Designing a minibinder for a DUF6673 protein

The target is a DUF6673 domain-containing protein from Eubacteriales, and the sequence used may be a single domain of it. The site is a mostly helical surface with adjoining loops, mixing methionines and aromatic side chains with polar ones.

Target sequence: MLKIREYEFDFDISAPGDLEKYLHSCEVMAEKEKLAPKMPTDVQDPQYMQDYYKWLSAYCKILTDWIDDVLGDGACNKLLGPKTSLSGLMNVYDDISEAATAQGNAIGQHIRKYMPNRATRRKVKVQK

Starting binder, 93 residues: GIIEEIQKIFEIVSKGELNLEEAKELKERLTRVLSEVSEDETEIRSDLKEALAFIQEQYEKMKKGEPVDKGKILRQLARIGYTIFNVLMLALQ

This is the structural model for those sequences.
Amino acid sequence: MLKIREYEFDFDISAPGDLEKYLHSCEVMAEKEKLAPKMPTDVQDPQYMQDYYKWLSAYCKILTDWIDDVLGDGACNKLLGPKTSLSGLMNVYDDISEAATAQGNAIGQHIRKYMPNRATRRKVKVQK
Amino acid sequence: GIIEEIQKIFEIVSKGELNLEEAKELKERLTRVLSEVSEDETEIRSDLKEALAFIQEQYEKMKKGEPVDKGKILRQLARIGYTIFNVLMLALQ
């Protein structure tokens, strides 16, 4: 179970299916970010506000989709309600990422607790 | 003025990536923006301070030659762009 704010979700990073789902969701989000419109930069352009809204809407949808992909359909609405903001979505993203990392670190700390020496730790450490 | 600072920040953050010189410039420009925002705008000022802390952390990693998380940078630059948009709306009021 993964606890985000006051809610619990059926997600465990140590479960191979959930790990695969998490990693795949991150890959999908990265691909969507590459294809998204870019944030406009020319604040004096008559189209600036319209282009900014297009970027903001696209990026908020990318984050909403990721949250629902990781935690299940409707998760974003459950956590934030129907009215969302980039700030709220980013905070939930951070909460999920931190909670998943904590699950993984508990496993890593368990392995380190039973390690007999530093050489064994070096073998287990490492991911790029 | 502040509009020019905002414009240059958008030019940096819109790239979705960050090198050492851009991190230094972004830090300097965000600091100037923070100095222009009223003390009463506590949420915007808090967001600016968080942005500065993140950029300082990345700057220090880059100076040391330590690896940076490109995905985290991309997402935090988007967050900074959103904060600067809120500053722009304030400045246009």
């Amino acid at each position: 179970m993964l606890k985000i704010r006051e809610y619990e979700f059926d997600f465990d990073i140590s479960a191979p299916g959930d790990l695969e789902k998490y990693l795949h969701s991150c890959e999908v989000m990265a691909e969507k970010e590459k294809l998204a419109p870019k944030m406009p930069t020319d604040v004096q352009d008559p189209q600036y506000m319209q282009d900014y809204y297009k970027w903001l809407s696209a990026y908020c949808k990318i984050l909403t989709d990721w949250i629902d992909d990781v935690l299940g359909d409707g998760a974003c609405n459950k956590l934030l309600g129907p009215k969302t903001s980039l700030s709220g979505l980013m905070n939930v993203y951070d909460d999920i990422s931190e909670a998943a990392t904590a699950q993984g670190n508990a496993i890593g700390q368990h392995i380190r607790k039973y390690m007999p020496n530093r050489a064994t730790r070096r073998k287990v450490k490492v991911q790029k | 003025g502040i509009i020019e600072e905002i414009q240059k920040i958008f030019e940096i953050v819109s790239k979705g990536e960050l090198n050492l010189e851009e991190a230094k410039e972004l830090k300097e420009r965000l600091t100037r923006v923070l100095s222009e925002v009223s003390e009463d705008e506590t949420e915007i000022r808090s967001d600016l301070k968080e942005a500065l802390a993140f950029i300082q952390e990345q700057y220090e990693k880059m100076k040391k030659g330590e690896p940076v998380d490109k995905g985290k940078i991309l997402r935090q630059l988007a967050r900074i762009g959103y904060t600067i948009f809120n500053v722009l709306m304030l400045a246009l009021q």

All structures and outcomes here are predictions from a modeled interface, not measurements. Mutations are always in the binder. Each candidate is made from and compared with the template, the best design so far, which changes only when a candidate outscores it.

Q: Binder Glu11, in helix 1, only grazes target Thr41. What does Glu11Phe do?

A: It is predicted to be damaging. The ring also just brushes Thr41, so its bulk appears to buy no useful packing.

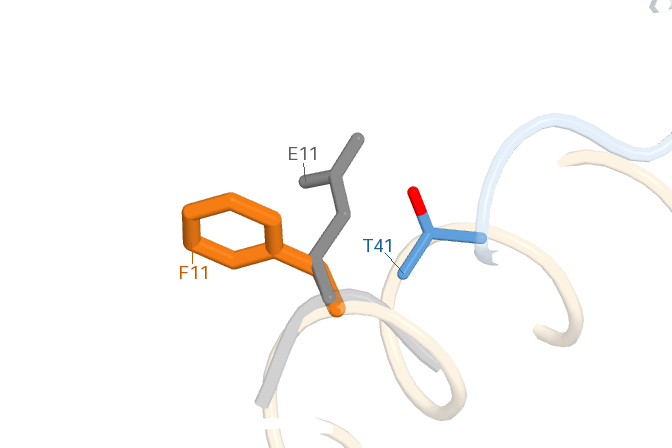
Glu11Phe beside target Thr41, with the old side chain gray, the new one orange and target residues blue. Here and below, any dashes link polar atoms that lie close in one sampled model; the text counts only contacts that most of the models share.

Q: Binder Arg79, in helix 4, packs against target Met90, hydrogen-bonds to its backbone and forms a salt bridge with target Asp94. How does Arg79Asn fare?

A: The result is a large predicted loss. Asparagine keeps only the Met90 packing, and binder Phe10 loses target Tyr48. A short, neutral side chain probably cannot replace arginine's reach and charge.

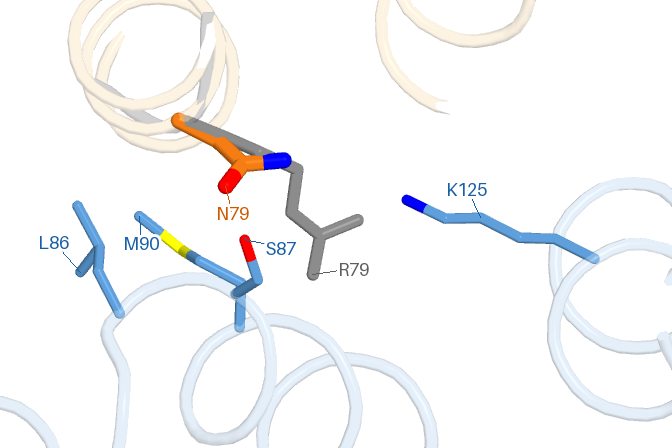
Arg79Asn, with the old binder laid onto the new pose, near target Leu86, Ser87, Met90 and Lys125.

Q: Binder Val13, in helix 1, rests on target Met39. What follows from Val13Phe?

A: The candidate is far inferior by the score. Phenylalanine still meets Met39 but finds no new partner, while binder Leu74 loses target Tyr59. The ring may be too large for this spot.

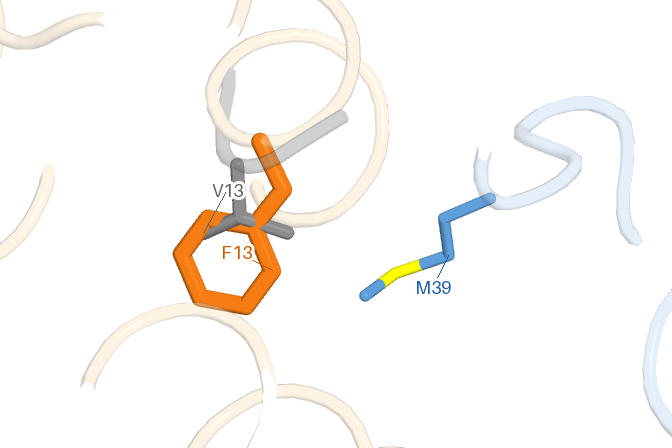
Val13Phe with target Met39.

Q: In helix 4, binder Gly71 has no steady target contact, while Arg75 lies against target Met29, Met90 and Tyr93 and pairs with target Glu33. What about Gly71Leu/Arg75Leu?

A: The pair is predicted to be tolerated, with no real change, and the template stays. Leu71 reaches target Cys26 and Met29, and Leu75 adds target Tyr59 and Leu63. The new nonpolar packing may be offset by losses: the salt bridge, binder Leu74's contact with Tyr59, and binder Gln7's hydrogen bonds to the backbone of target Thr41 and Val43.

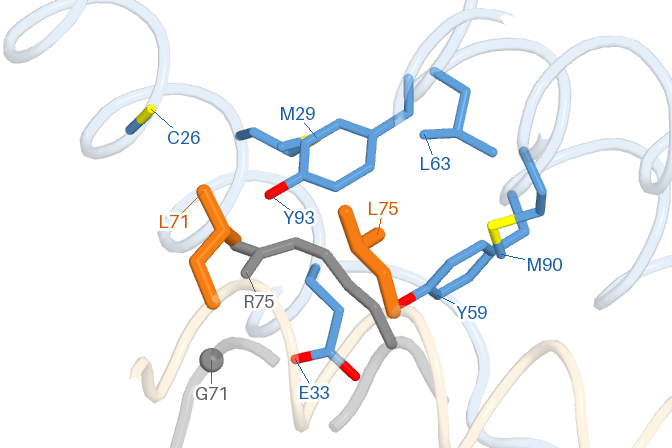
Gly71Leu/Arg75Leu among target Cys26, Met29, Glu33, Tyr59, Leu63, Met90 and Tyr93.

Q: Also in helix 4, binder Ala78 sits against target Trp55 and Tyr59, and Met89 against target Met49. How does Ala78Ser/Met89Leu compare?

A: It is computed to be unfavorable. Ser78 loses Trp55, Leu89 scarcely reaches Met49, and binder Leu74 leaves Tyr59. Thinner hydrophobic packing is the likely cause, though either mutation could be responsible.

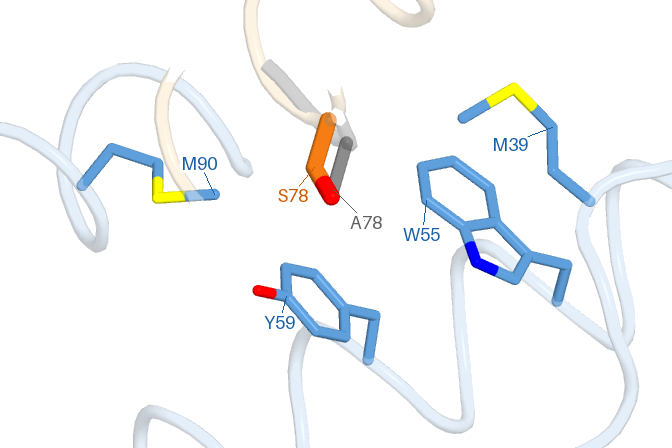
Ala78Ser near target Met39, Trp55, Tyr59 and Met90.

Q: Neither binder Gln56, in helix 3, nor Ala91, in helix 4, holds a steady target contact. What does Gln56Glu/Ala91Val do?

A: The predicted outcome is essentially unchanged, so the pair is not kept. Neither new residue engages the target, which probably explains the indifference.

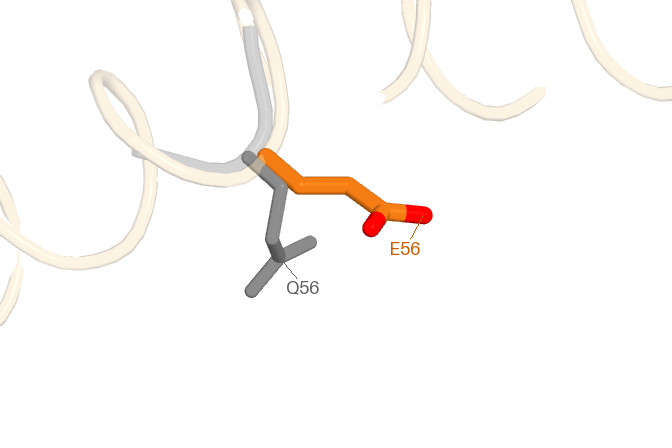
Gln56Glu, with no target residue close enough to draw.

Q: Binder Glu11 makes only glancing contact with target Thr41. What happens with Glu11Pro?

A: This is a predicted gain, and it becomes the template. Proline packs against Thr41, and binder Ser14 gains a hydrogen bond to the backbone of target Met39. Proline often bends a helix, and here it may settle helix 1 against the target loop in a way phenylalanine does not.

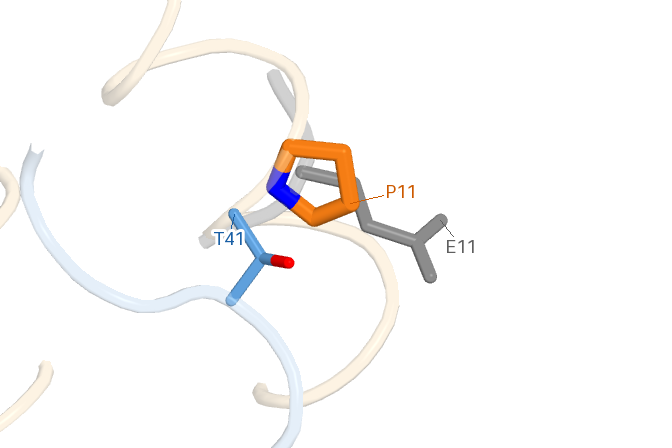
Glu11Pro beside target Thr41.

Q: Binder Glu50, in helix 3, has no steady target partner. Arg75 touches target Met29, Glu33, Met90 and Tyr93, now with a hydrogen bond to Tyr93. How does Glu50Lys/Arg75Pro fare?

A: It is superior by the score, and both mutations join the template. Lys50 hydrogen-bonds to target Asn91, binder Glu43 and Asp47 bond to target Ser87, and Pro75 keeps Met90 and Tyr93. Binder Gln7 trades its backbone bonds for packing on target Val43, and Leu74 loses target Tyr59. Bringing helix 3 into the interface may outweigh the lost salt bridge with Glu33, but neither mutation can be credited alone.

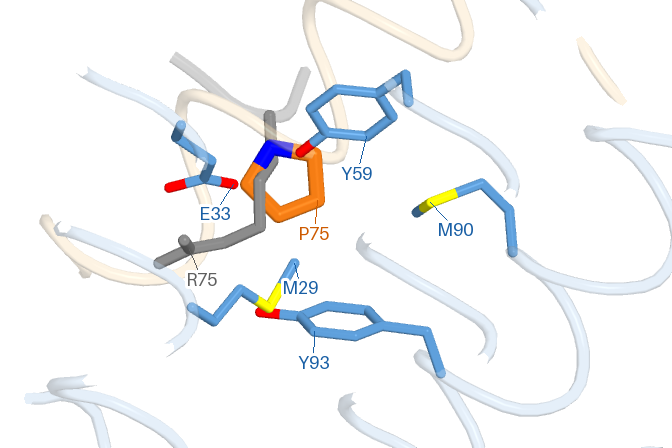
Arg75Pro near target Met29, Glu33, Tyr59, Met90 and Tyr93.

Q: Binder Ala78 faces the rings of target Trp55 and Tyr59. What is the effect of Ala78Tyr?

A: It is predicted to be severely damaging. Tyrosine adds target Met39 and binder Gln7 regains its backbone bonds, but binder Val13 loses Met39, and Glu43 and Asp47 lose target Ser87. The ring likely wedges the binder out of position.

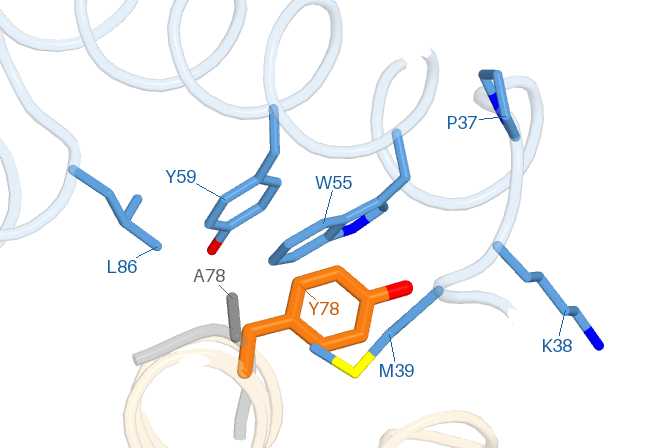
Ala78Tyr among target Pro37, Lys38, Met39, Trp55, Tyr59 and Leu86.

Q: Binder Lys50 hydrogen-bonds to target Asn91. How does Lys50Arg compare?

A: It is inferior by the score. Arginine finds no steady partner, and helix 3 loses its bonds to target Ser87, although binder Leu74 and Leu88 pick up target Tyr59 and Tyr48, respectively. Positive charge alone seems insufficient here.

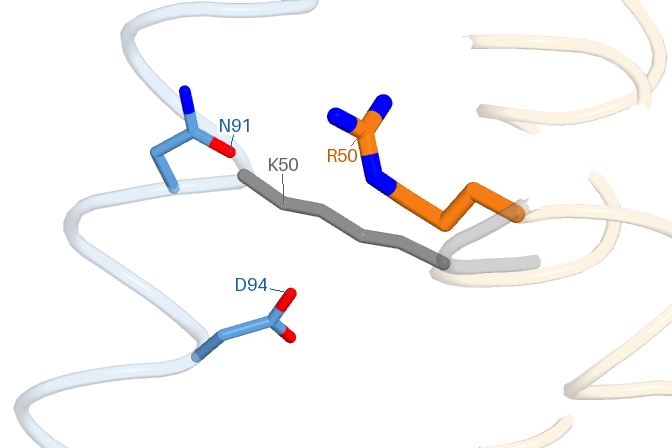
Lys50Arg near target Asn91 and Asp94.

Q: Binder Leu88, late in helix 4, lies against target Val43. What does Leu88Val do?

A: It brings a large predicted loss, and the complex cannot be modeled with confidence. Valine is shorter and less suited to a helix, but there are no reliable contacts to confirm either explanation.

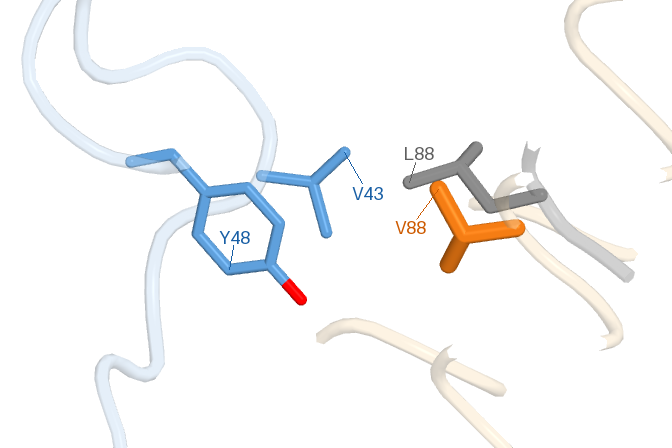
Leu88Val near target Val43 and Tyr48.

Q: Binder Asp69, in a loop, makes no steady contact with the target. What follows from Asp69Leu?

A: It is computed to be strongly unfavorable. Leucine makes no steady contact either, and helix 3 loses its bonds to target Ser87 and Asn91, despite small contact gains along helix 4. Aspartate may stabilize the start of helix 4, as it often does just before a helix.

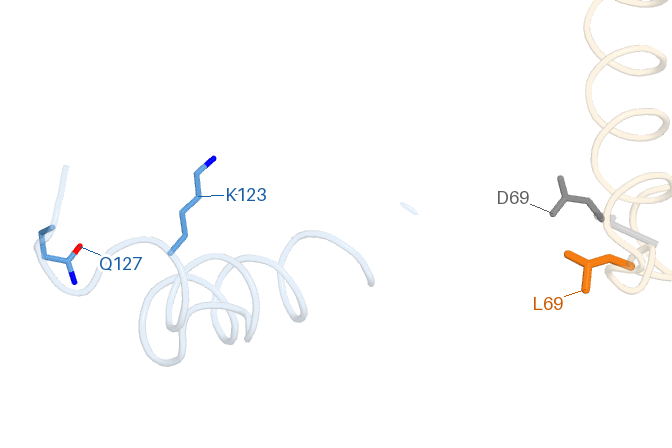
Asp69Leu near target Lys123 and Gln127.

Q: Binder Leu77, in helix 4, just brushes target Met39. How does Leu77Val fare?

A: It falls far below the template by the score. Valine brushes Met39 too, binder Glu43 loses target Ser87, and Arg79 regains the backbone of target Met90. These shifts hardly explain so large a drop, so the binder's own packing may suffer.

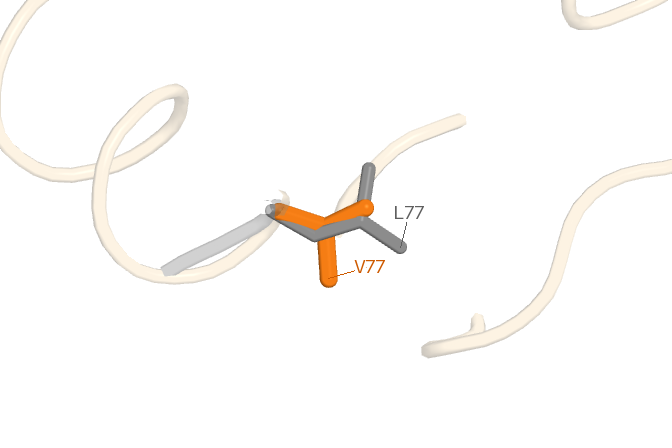
Leu77Val, with no target residue close enough to draw.

Q: Binder Ala78 meets target Trp55 and Tyr59, while Phe85, further along helix 4, nestles against target Tyr48, Met49 and Tyr52. What about Ala78Leu/Phe85Tyr?

A: The pair is predicted to be highly damaging, and no dependable binding arrangement emerges. Crowding at 78 or a hydroxyl in the nonpolar patch at 85 could each be the cause.

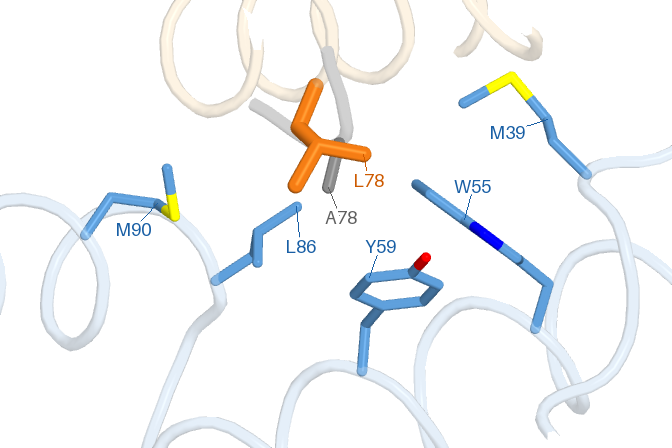
Ala78Leu among target Met39, Trp55, Tyr59, Leu86 and Met90.

Q: Binder Leu88 contacts target Val43. What happens with Leu88Ala?

A: A steep predicted loss results, with the binder's placement uncertain. Alanine suits helices well, so the common problem with valine and alanine is probably the loss of leucine's reach and bulk.

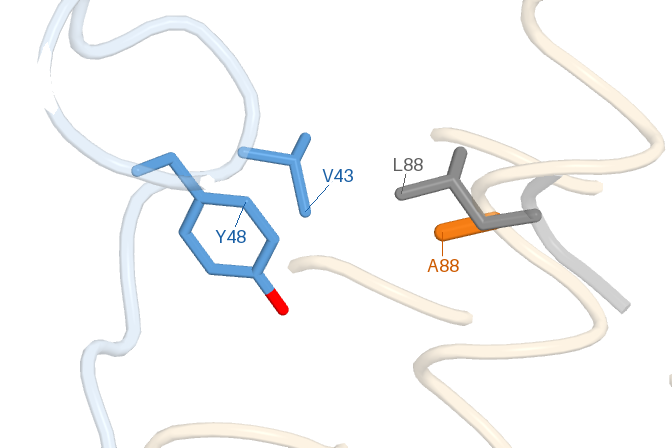
Leu88Ala near target Val43 and Tyr48.

Q: Binder Pro75 rests against target Met90 and Tyr93. What does Pro75Leu do?

A: It is computed to be very unfavorable. Leucine adds target Met29, Tyr59 and Leu63, yet binder Val13 loses target Met39, and Glu43 and Asp47 lose target Ser87. Leucine was tolerated alongside Leu71 before helix 3 engaged, so it may conflict specifically with the present arrangement.

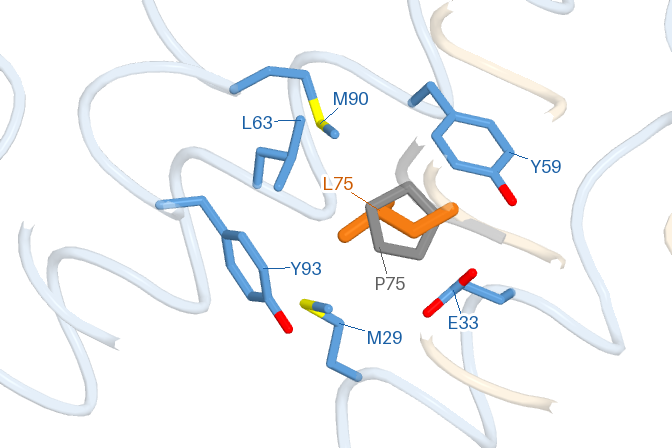
Pro75Leu among target Met29, Glu33, Tyr59, Leu63, Met90 and Tyr93.

Q: In helix 4, binder Tyr82 lies on target Leu56, Leu86 and Ser87, and Phe85 on target Tyr48, Met49 and Tyr52. How does Tyr82Glu/Phe85Met compare?

A: It is far inferior by the score and yields no trustworthy model of the complex. Both rings go, and a charge is placed toward leucines, which plausibly undermines the hydrophobic center. The separate effects are unknown.

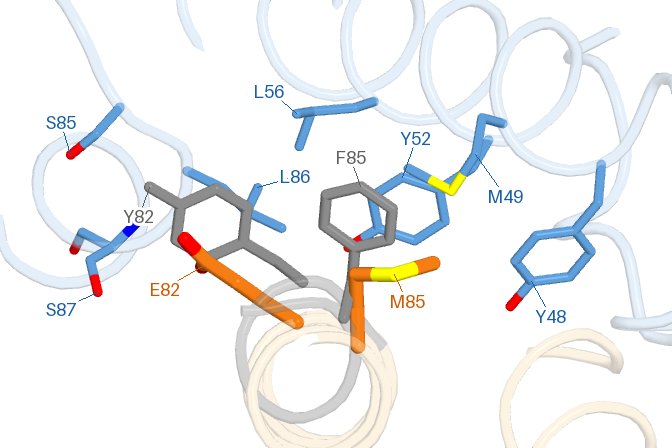
Tyr82Glu/Phe85Met near target Tyr48, Met49, Tyr52, Leu56, Ser85, Leu86 and Ser87.

Q: Binder Phe10, in helix 1, spans target Met39, Thr41, Val43 and Tyr48. What is the effect of Phe10Thr?

A: It is a predicted loss. Threonine keeps Met39 and Thr41 and bonds to the Thr41 backbone, while binder Gln7 swaps its Val43 packing for backbone bonds. These polar gains apparently cannot repay the ring's lost coverage of Val43 and Tyr48.

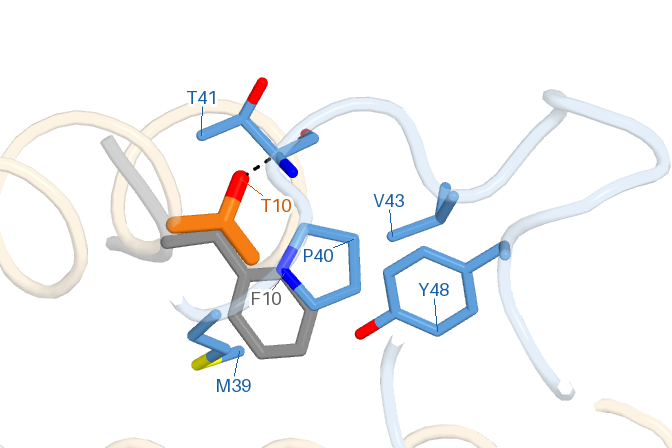
Phe10Thr beside target Met39, Pro40, Thr41, Val43 and Tyr48.

Q: Binder Pro75 touches target Met90 and Tyr93, and Ala78 touches target Trp55 and Tyr59. How does Pro75Trp/Ala78Leu fare?

A: The combination is predicted to be severely damaging. Trp75 reaches target Met29, Tyr59, Ile62 and Leu63 but leaves Tyr93, and Leu78 keeps alanine's partners. Binder Phe10 loses target Tyr48, Ser14 its bond to target Met39, and Glu43 its bond to target Ser87. The combined bulk probably displaces helices 1 and 3.

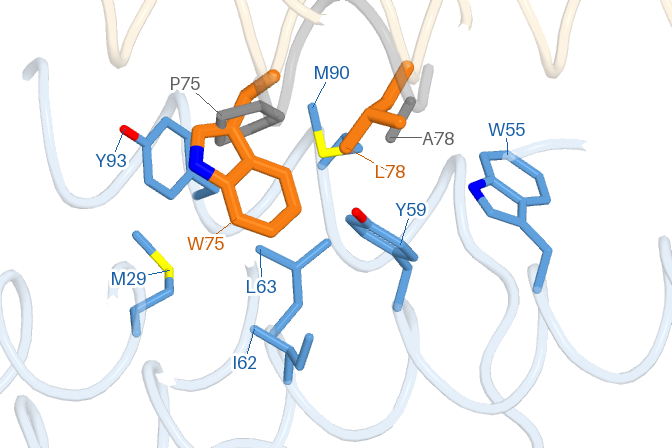
Pro75Trp/Ala78Leu among target Met29, Trp55, Tyr59, Ile62, Leu63, Met90 and Tyr93.

The best design overall carries Glu11Pro/Glu50Lys/Arg75Pro. It is far superior to the start by the score, and its interface is predicted with confidence.

Final binder: GIIEEIQKIFPIVSKGELNLEEAKELKERLTRVLSEVSEDETEIRSDLKKALAFIQEQYEKMKKGEPVDKGKILPQLARIGYTIFNVLMLALQ

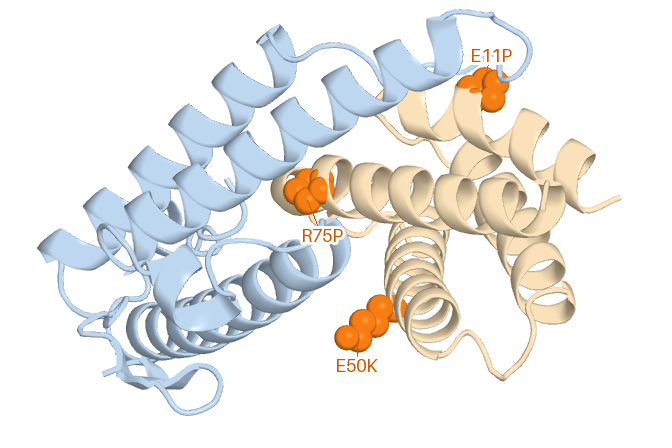
The final complex, with the target pale blue, the binder pale orange and side chains that differ from the start as orange spheres.

For this target, the predictions favor a largely hydrophobic helix 4: small Ala78 against target Trp55 and Tyr59, aromatic Tyr82 over target Leu56 and Leu86, Phe85 among target Tyr48, Met49 and Tyr52, and the longer Leu88 and Met89 reaching target Val43 and Met49. Binder Arg79 supplies a long, positive partner for target Asp94. The evidence at 82, 85 and 89 comes only from paired mutations.

On the flanks, they favor a broad ring at binder position 10, proline at 11 and compact valine at 13 against the target's Met39 to Val43 loop. Lysine at 50, paired with proline at 75, accompanies helix 3 hydrogen bonds to target Ser87 and Asn91.

They disfavor added bulk at 13, 78 and, in the final arrangement, 75, as well as shorter side chains at 10, 79 and 88. Binder Asp69 and Leu77 are best kept despite little direct contact. Extra packing at one position is not predicted to help when it costs contacts across the rest of the interface.